# Nanobody swaps against an AbiEii/AbiGii toxin family protein

The target is a bacterial nucleotidyl transferase AbiEii/AbiGii toxin family protein, and the binder is a nanobody.

Target sequence: MIQLDEILQDIEATSDLLERGVKLAGAVSKVFADAGHELVVVGGSAVEIYTEGAYMSGDIDFCRRNLAPIPLRQAQDIMSLLGATGGPRSWKVAGLYIDLLGLLENESLAPCRTIDTPYGPVTVMPPELVLVERALSAFYPQVSQDARDVAQKMLVACISGCTPVDWEEIDRLASLPEFNIKDELALLKKETEDELKKNN

Starting binder sequence: QVQLVETGGGLVQPGGSLRLSCTASGFSVSIFFMTWYRQAPGKQRELVAVIDPGDDSTNYTDSVRGRFTISRDNTKNMVYLQMNSLKPEDTAVYYCNVGSWLSWGQGTQVTVSS

This is the structural model for those sequences.
Amino acid sequence: MIQLDEILQDIEATSDLLERGVKLAGAVSKVFADAGHELVVVGGSAVEIYTEGAYMSGDIDFCRRNLAPIPLRQAQDIMSLLGATGGPRSWKVAGLYIDLLGLLENESLAPCRTIDTPYGPVTVMPPELVLVERALSAFYPQVSQDARDVAQKMLVACISGCTPVDWEEIDRLASLPEFNIKDELALLKKETEDELKKNN
Amino acid sequence: QVQLVETGGGLVQPGGSLRLSCTASGFSVSIFFMTWYRQAPGKQRELVAVIDPGDDSTNYTDSVRGRFTISRDNTKNMVYLQMNSLKPEDTAVYYCNVGSWLSWGQGTQVTVSS
Repeated sequence: MIQLDEILQDIEATSDLLERGVKLAGAVSKVFADAGHELVVVGGSAVEIYTEGAYMSGDIDFCRRNLAPIPLRQAQDIMSLLGATGGPRSWKVAGLYIDLLGLLENESLAPCRTIDTPYGPVTVMPPELVLVERALSAFYPQVSQDARDVAQKMLVACISGCTPVDWEEIDRLASLPEFNIKDELALLKKETEDELKKNN
Repeated sequence: QVQLVETGGGLVQPGGSLRLSCTASGFSVSIFFMTWYRQAPGKQRELVAVIDPGDDSTNYTDSVRGRFTISRDNTKNMVYLQMNSLKPEDTAVYYCNVGSWLSWGQGTQVTVSS
């Protein structure tokens, strides 16, 4: 077993940003799990993982899975073991930025995925839900080209099979009142399929 | 420096008792699952007892349930394993740990023989 100091040194020495982020997510998830707190990677970090770095996030965003909030002093103690600075929401660890957000919303809508890392398993927001939420961001509250580009990178990963998804589940989620994005997602998917046929 | 040190092992006759201690440095035992493991010669390390953070709920492997008790003292930053009704099959090196991110210590030898 590797001591935490050696783990953090390895992470700091990892030059590939995707690999470094994945290692750090594993180490952070493991230390919090050892304290009884299950974290889930969400947002742009989930996109980065599912696109295998085609999209690059600047931060690692975690939500908690447990209903009980993490006491602020306990989060500080855990992050101090990891050599972190900052808080109580945003932290710098091993040269990367981490956000500890609130409770994972919409967890019951689709099952999370688990990926293996050298320093422990990482739970990641369901790719079906990530795609639907990113499609929503592309169009609402107003059309955003940056958010559209992210949604299309996620679509490439899903269509190509790099990230296996349940398309019936995506259709179900996209139709829910919380999202109501089925037509817009179908448009983005068509555009993405057309781009892929051009053989770039 | 993050460290766990086990003490209290020894030689005891079947039916006897021992109390093992685990002294933690560099973190609080109150915030983590704290676990006792044991490793008999030629065997893989196995879980013995776990104490949960917060509410101090405990769990045990079947072979020790009812005979062993895990506890902790947050003031002294220590974890204990009270071992009663000891059997020869309890002979092992006992370790405490908090997860896969700490190196194993040297442990403490418990030997149960007549």

All structures here are computed models, and whether a swap strengthens, weakens or preserves binding is likewise a computed judgement, not a measurement.

## G26V

We begin in the binder's first loop, CDR1, counting residues straight along the chain rather than by an antibody scheme. The swap is G26V, and the variant is predicted to bind much more weakly than the starting design. That design stays the running best. Gly26 has only a loose contact with the target's Leu81. With valine, the model no longer settles on a reliable placement, so there are no new contacts to compare. Perhaps the loop has little room for a side chain where glycine has none.

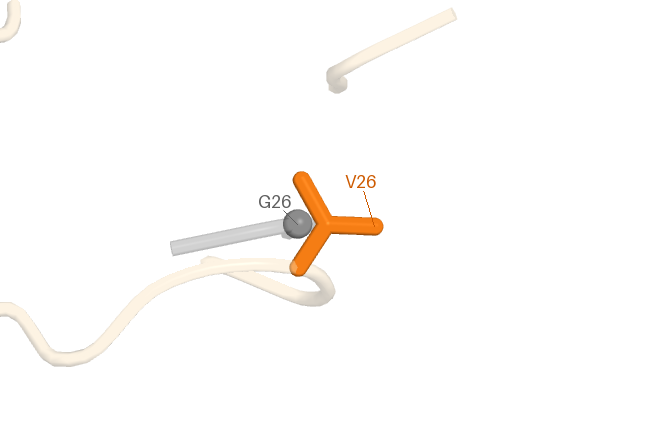
The G26V swap in close-up, with the old side chain in gray and the new one in orange; no target residue is close enough to be drawn. Only one of the repeated predictions is pictured each time, with dashes for its possible hydrogen bonds; the discussion ignores those that don't recur across predictions.

## F32L

Still in CDR1, this round makes the swap F32L. Predicted affinity is far lower than for the running best, which is unchanged. Before the swap, the binder's Phe32 rests against the target's Val31, Asp34, Ala35 and Leu81, a mostly greasy surface. Leucine is greasy too, but the model finds no dependable pose for it. A likely reason is that leucine is smaller and lacks the flat aromatic ring that covers this patch.

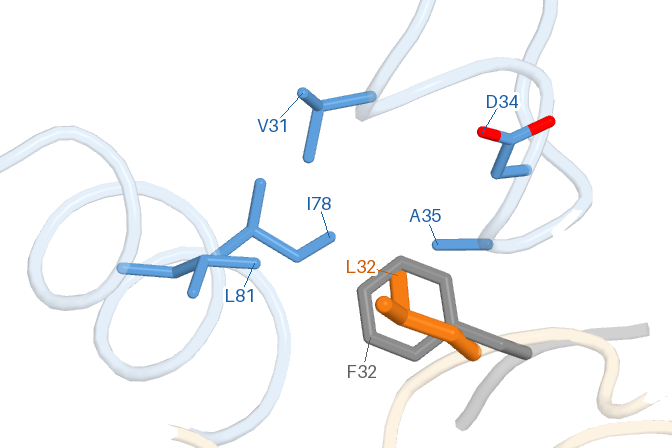
The F32L swap in close-up, beside the target's Val31, Asp34, Ala35, Ile78 and Leu81.

## L102I

Now we move to CDR3, the binder's third loop, for the swap L102I. This variant is predicted to bind better than the starting design, so it becomes the running best and Ile102 is carried forward. The visible contacts don't tell us why. Leu102 sits loosely near the target's Met1 and Ile2; Ile102 sits just as loosely near Gln3. Meanwhile, the binder's neighboring Ser103 loses its hydrogen bond to Gln3. Leucine and isoleucine have the same atoms in a different branching pattern, so the change is one of shape, not greasiness.

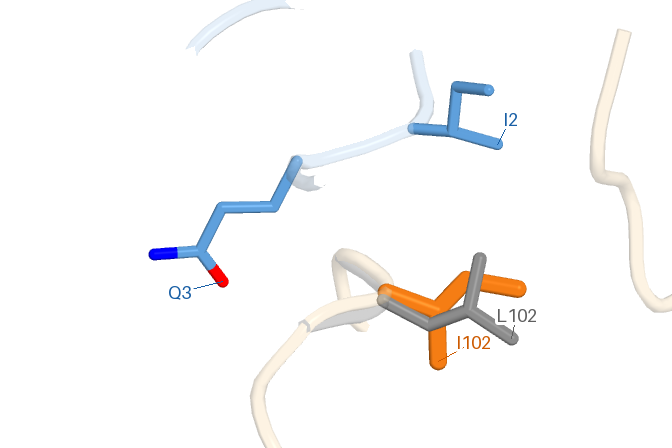
The L102I swap in close-up, beside the target's Ile2 and Gln3.

## F32K

Back at position 32 in CDR1, the swap is F32K, made on the design that carries Ile102. The variant is much less likely to bind than the running best, by the model, and the running best stands. Phe32 again starts out packed against the target's Val31, Asp34, Ala35 and Leu81. With lysine there is no trustworthy placement. Lysine does bring a positive charge near the negative Asp34, but that evidently isn't enough in the prediction. The probable cost is the loss of an aromatic ring from a largely greasy patch.

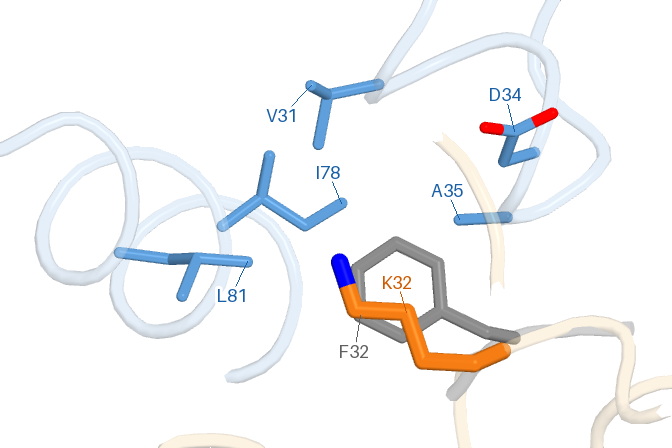
The F32K swap in close-up, laid onto the earlier design's pose, beside the target's Val31, Asp34, Ala35, Ile78 and Leu81.

## S100R

This round goes to CDR3 with the swap S100R. Predicted binding is greatly reduced, and the running best keeps its serine. Ser100 is a small residue lying near the target's Gln3, Lys30 and Asp34 without gripping any of them firmly. Arginine is far longer, and with it the model can't place the binder with any confidence. My inference is about size: a spot that holds serine at close quarters may not accommodate such a long side chain.

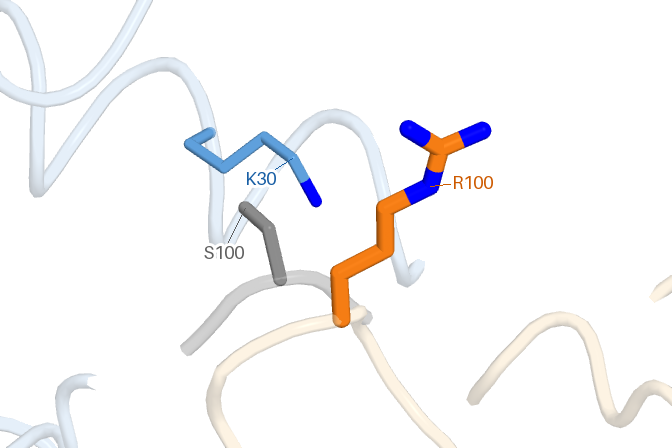
The S100R swap in close-up, beside the target's Lys30.

## W101Y

One position along in CDR3, the swap is W101Y. It is predicted to bind more tightly than the running best, so Tyr101 joins Ile102 in the design we carry forward.

Trp101 packs against the target's Leu4, Val31 and Leu81 and hydrogen-bonds to Asp34. Tyr101 gives up the last three, but packs on Ile2, Leu4, Ile7, Lys30 and Tyr119, and its side chain hydrogen-bonds to the backbone of Tyr119. The backbone pairing with Leu4 survives. Nearby, the binder's Ser100 now packs on Lys30, and its backbone hydrogen-bonds to Asp34. There are losses too: Phe27 leaves Leu81, and Phe32 leaves Val31. Tyrosine probably suits this site because it combines an aromatic ring with a polar hydroxyl.

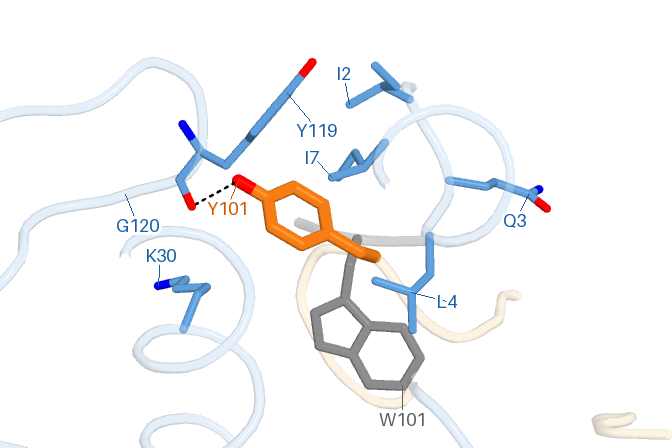
The W101Y swap in close-up, beside the target's Ile2, Gln3, Leu4, Ile7, Lys30, Tyr119 and Gly120.

## S100N

With Tyr101 in place, we return to its CDR3 neighbor for the swap S100N. The variant is predicted to bind far worse, and the running best doesn't move. Ser100 packs on the target's Lys30 while its backbone hydrogen-bonds to Asp34. Asn100 keeps the packing but loses the backbone bond. Asparagine is polar, like serine, so polarity alone doesn't account for the drop. Its greater bulk may push the backbone away from Asp34.

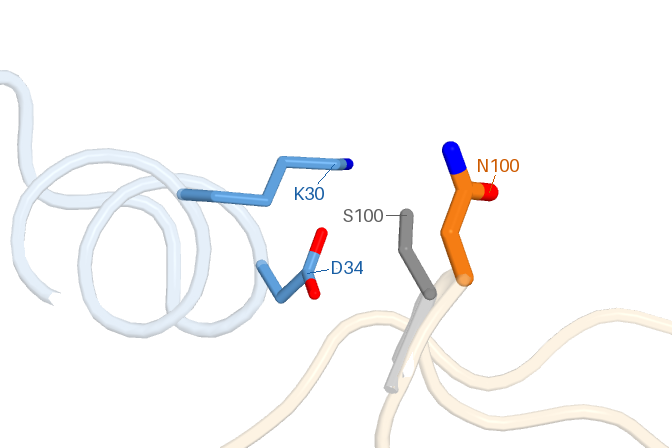
The S100N swap in close-up, beside the target's Lys30 and Asp34.

## F32L on the Tyr101 design

The swap F32L comes up again in CDR1, now on a running best with Tyr101 and Ile102. Once more, predicted affinity is much lower, so Phe32 stays. In this design it packs on the target's Asp34, Ala35, Ile78 and Leu81, a slightly different set from before. Leucine again leaves the model without a pose it can stand behind. The changed CDR3 hasn't removed the apparent need for an aromatic ring here.

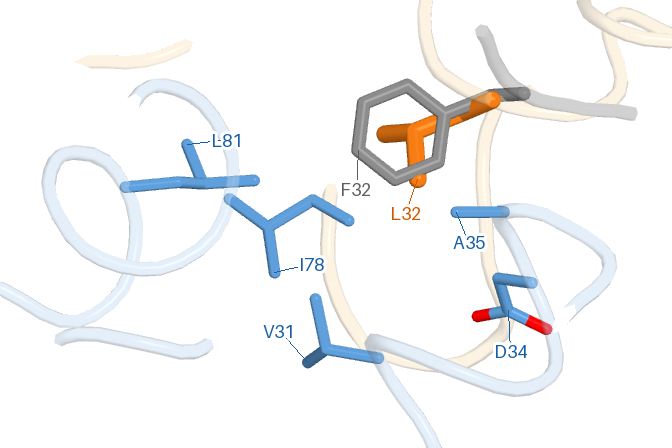
The F32L swap in close-up, beside the target's Val31, Asp34, Ala35, Ile78 and Leu81.

## Y101V

This round tests the CDR3 tyrosine itself, with the swap Y101V. The variant is predicted to bind more weakly than the running best, which keeps Tyr101. Valine holds on to the backbone pairing with the target's Leu4 and still packs on Ile7 and Lys30. Gone are the side-chain contacts with Ile2, Leu4 and Tyr119, along with the hydrogen bond to the backbone of Tyr119. Some contacts appear elsewhere: the binder's Phe32 reaches Val31, and Ser100 hydrogen-bonds to Lys30 and Asp34. They don't make up the difference in the prediction. Valine is probably just too small, with no hydroxyl to offer.

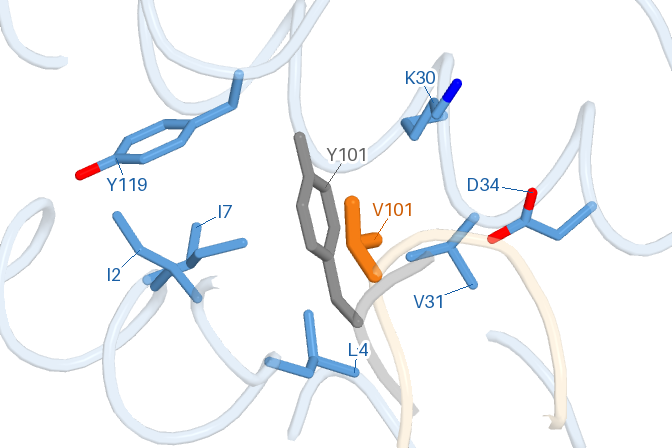
The Y101V swap in close-up, beside the target's Ile2, Leu4, Ile7, Lys30, Val31, Asp34 and Tyr119.

## S100L

At position 100 in CDR3, the swap is now S100L. By the model, this variant is less likely to bind than the running best, and serine remains. Ser100 starts with its packing on the target's Lys30 and its backbone hydrogen bond to Asp34. Leu100 has neither, only loose approaches to Ile2, Lys30 and Asp34. Leucine is bulkier than serine and can't hydrogen-bond through its side chain; the bulk is the likelier problem, since the bond that disappears belongs to the backbone.

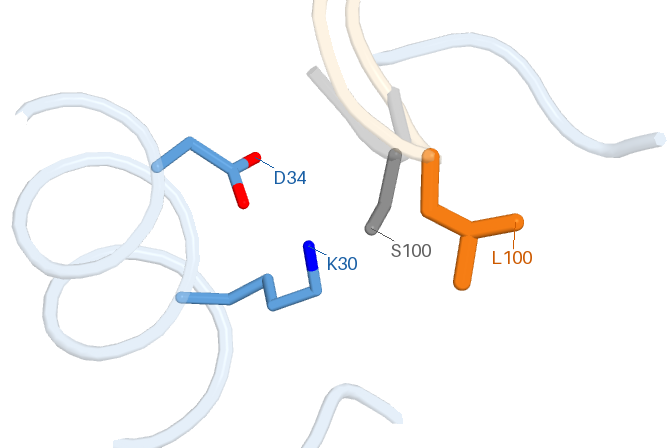
The S100L swap in close-up, beside the target's Lys30 and Asp34.

## G99S

One step earlier in CDR3, the swap is G99S. Predicted binding is greatly reduced, so the running best retains Gly99. This one is instructive, because the swapped residue itself gains contacts. Gly99 only grazes the target's Asp34, whereas Ser99 packs on it and hydrogen-bonds to it. In CDR1, Phe27 and Phe32 also pick up Leu81 and Val31, and Ile31 trades its packing on Gln74 for a backbone hydrogen bond. But Tyr101 loses its backbone pairing with Leu4 and its packing on Ile2. Perhaps the added side chain, small as it is, displaces the loop at Tyr101's expense.

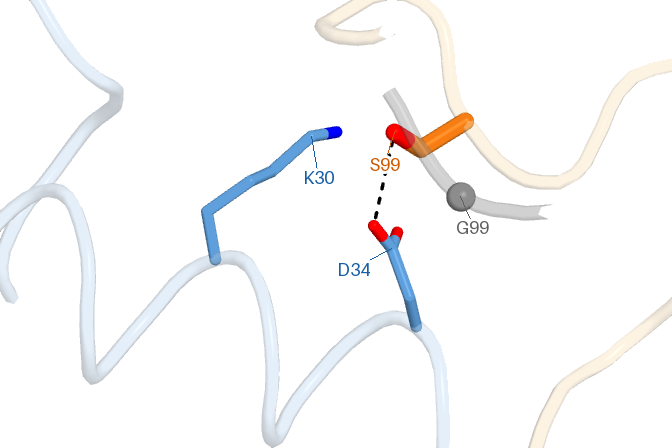
The G99S swap in close-up, beside the target's Lys30 and Asp34.

## P53G

We turn to CDR2, the binder's second loop, for the swap P53G. The variant is predicted to bind better than the running best and replaces it, so Gly53 now travels with Tyr101 and Ile102. Pro53 makes only glancing contact with the target's Ala35 and Gly36, and Gly53 makes no steady contact at all. The gains lie elsewhere: the binder's Phe27 packs on Leu81, Phe32 on Val31, and Ser100 adds a hydrogen bond to Asp34. Against that, Phe33 loses Gly36 and Tyr101 loses Ile2. The contacts show a rearrangement, but not why removing the proline would cause it.

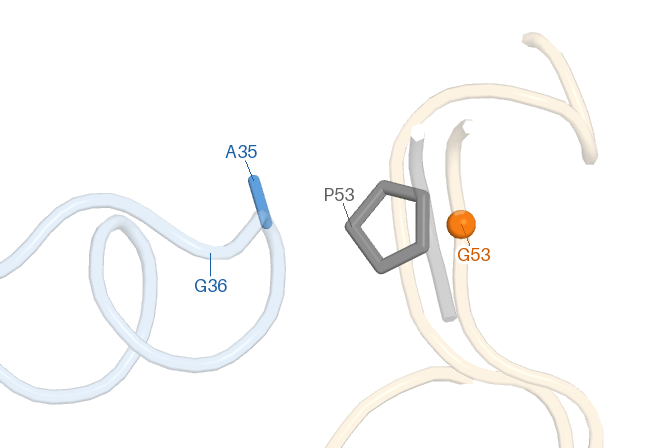
The P53G swap in close-up, beside the target's Ala35 and Gly36.

## I102V

On the design with Gly53, the CDR3 swap is I102V. It is predicted to bind much more weakly, and Ile102 stays in the running best. In this design Ile102 packs properly on the target's Leu4 and Val31, a firmer role than it had when it first arrived. Valine is equally greasy but one carbon smaller, and the model reaches no reliable placement with it. The shorter side chain may fill the space between Leu4 and Val31 less well, though such a large drop from so small a change deserves caution.

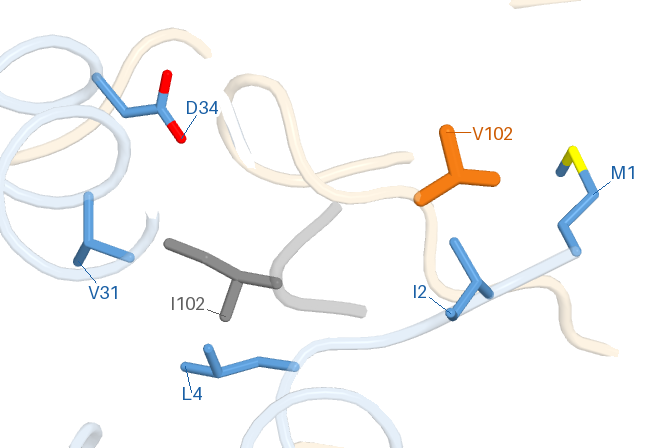
The I102V swap in close-up, laid onto the earlier design's pose, beside the target's Met1, Ile2, Leu4, Val31 and Asp34.

## Y101F

Next door in CDR3, the swap Y101F removes a single hydroxyl group and leaves the ring. Predicted affinity is lower than for the running best, so tyrosine is kept. Phe101 preserves the backbone pairing with the target's Leu4 and the packing on Leu4, Ile7 and Lys30, and it adds Val31. What it loses is Tyr119, both the packing and the hydrogen bond to that residue's backbone. The binder's Ile102 also comes away from Leu4. Since the hydroxyl is all that was removed, its polar contact probably matters here.

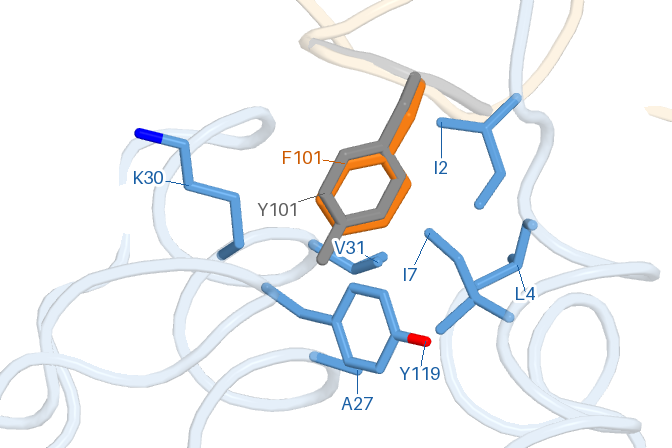
The Y101F swap in close-up, beside the target's Ile2, Leu4, Ile7, Ala27, Lys30, Val31 and Tyr119.

## F32A

Position 32 in CDR1 gets its smallest side chain so far in the swap F32A. The variant is predicted to bind far worse, and the running best holds. Phe32 now packs on the target's Val31, Asp34, Ala35, Ile78 and Leu81, its broadest set yet. Alanine offers a single methyl group in place of the ring, and the model can't find a convincing pose. The likely cause is the loss of nearly all that greasy surface.

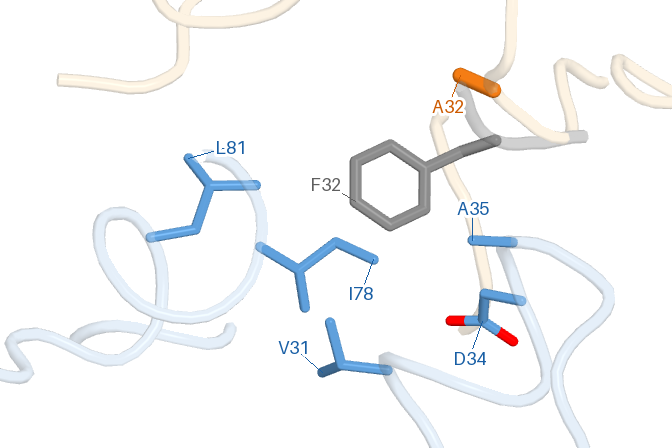
The F32A swap in close-up, laid onto the earlier design's pose, beside the target's Val31, Asp34, Ala35, Ile78 and Leu81.

## F32I

The same CDR1 position now takes a larger greasy residue, in the swap F32I. Predicted binding is again much reduced, and Phe32 remains in the running best. The contacts at stake are the same five target residues, Val31 through Leu81. Isoleucine is greasy and fairly bulky, yet its placement is no more dependable than alanine's. That fits the idea that this patch calls for a flat aromatic ring, not merely something water-avoiding.

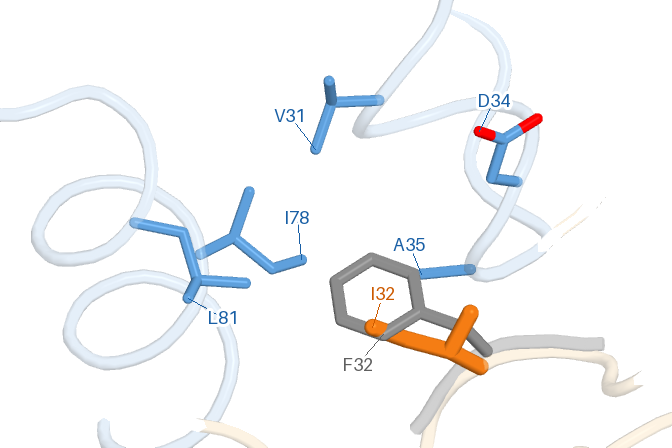
The F32I swap in close-up, laid onto the earlier design's pose, beside the target's Val31, Asp34, Ala35, Ile78 and Leu81.

## S100R on the Gly53 design

In CDR3, the swap S100R returns, this time on the design with Gly53. The variant is much less likely to bind than the running best, by the model, so Ser100 stays. Serine has more to lose now: it packs on the target's Lys30, and hydrogen-bonds to Asp34 through its backbone and through a further bond. With arginine, the pose is once more unreliable. Size again looks like the simplest explanation, as arginine would have to fit where a small residue sits close to the target.

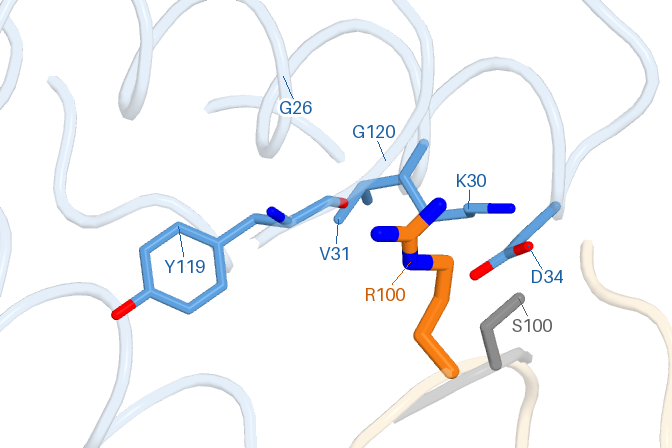
The S100R swap in close-up, laid onto the earlier design's pose, beside the target's Gly26, Lys30, Val31, Asp34, Tyr119 and Gly120.

## The best design and what this target wants

The overall best is the running best we have just kept: the starting design with L102I, W101Y and P53G. It is predicted to bind much better than the start.

Best binder sequence: QVQLVETGGGLVQPGGSLRLSCTASGFSVSIFFMTWYRQAPGKQRELVAVIDGGDDSTNYTDSVRGRFTISRDNTKNMVYLQMNSLKPEDTAVYYCNVGSYISWGQGTQVTVSS

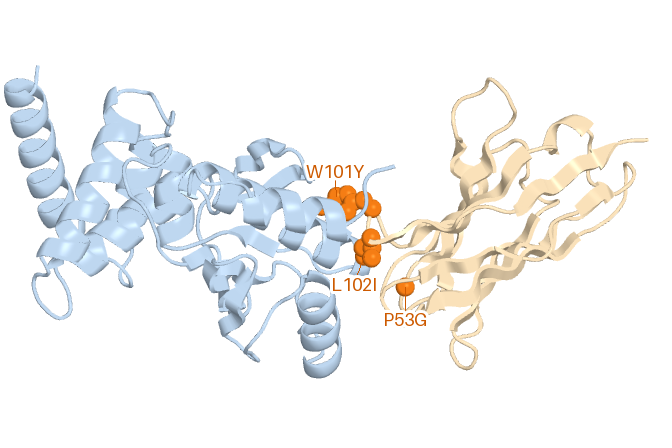
The whole final complex, with the target in pale blue, the binder in pale orange and the side chains that differ from the start as orange spheres.

The predictions favor a greasy, aromatic CDR1 set against the target's helices. Phe32 is its clearest anchor, on Val31, Asp34, Ala35, Ile78 and Leu81; leucine, isoleucine, alanine and lysine are all predicted to be much worse there. Phe27, Ile31 and Phe33 also touch the target, but no swap tests them.

In CDR3, position 101 favors tyrosine: a ring to pack on Leu4, Ile7, Lys30 and Tyr119, and a hydroxyl to reach the backbone of Tyr119. Tryptophan, phenylalanine and valine each fall short in the predictions. Position 100 favors small serine, close to Lys30 and Asp34, over asparagine, leucine or arginine. Position 102 favors isoleucine, beside Leu4 and Val31, over leucine or valine, though the reason for its advantage over leucine remains unclear.

The predictions also advise against adding side chains at Gly26 or Gly99, each tried only once. Gly99 carries a wider warning: a new hydrogen bond to Asp34 doesn't help if Tyr101 loses its pairing with Leu4. At position 53 in CDR2, glycine is favored over proline, even though it makes no steady contact itself. A useful swap may therefore act through its neighbors, so the whole interface needs checking, not just the residue that changed.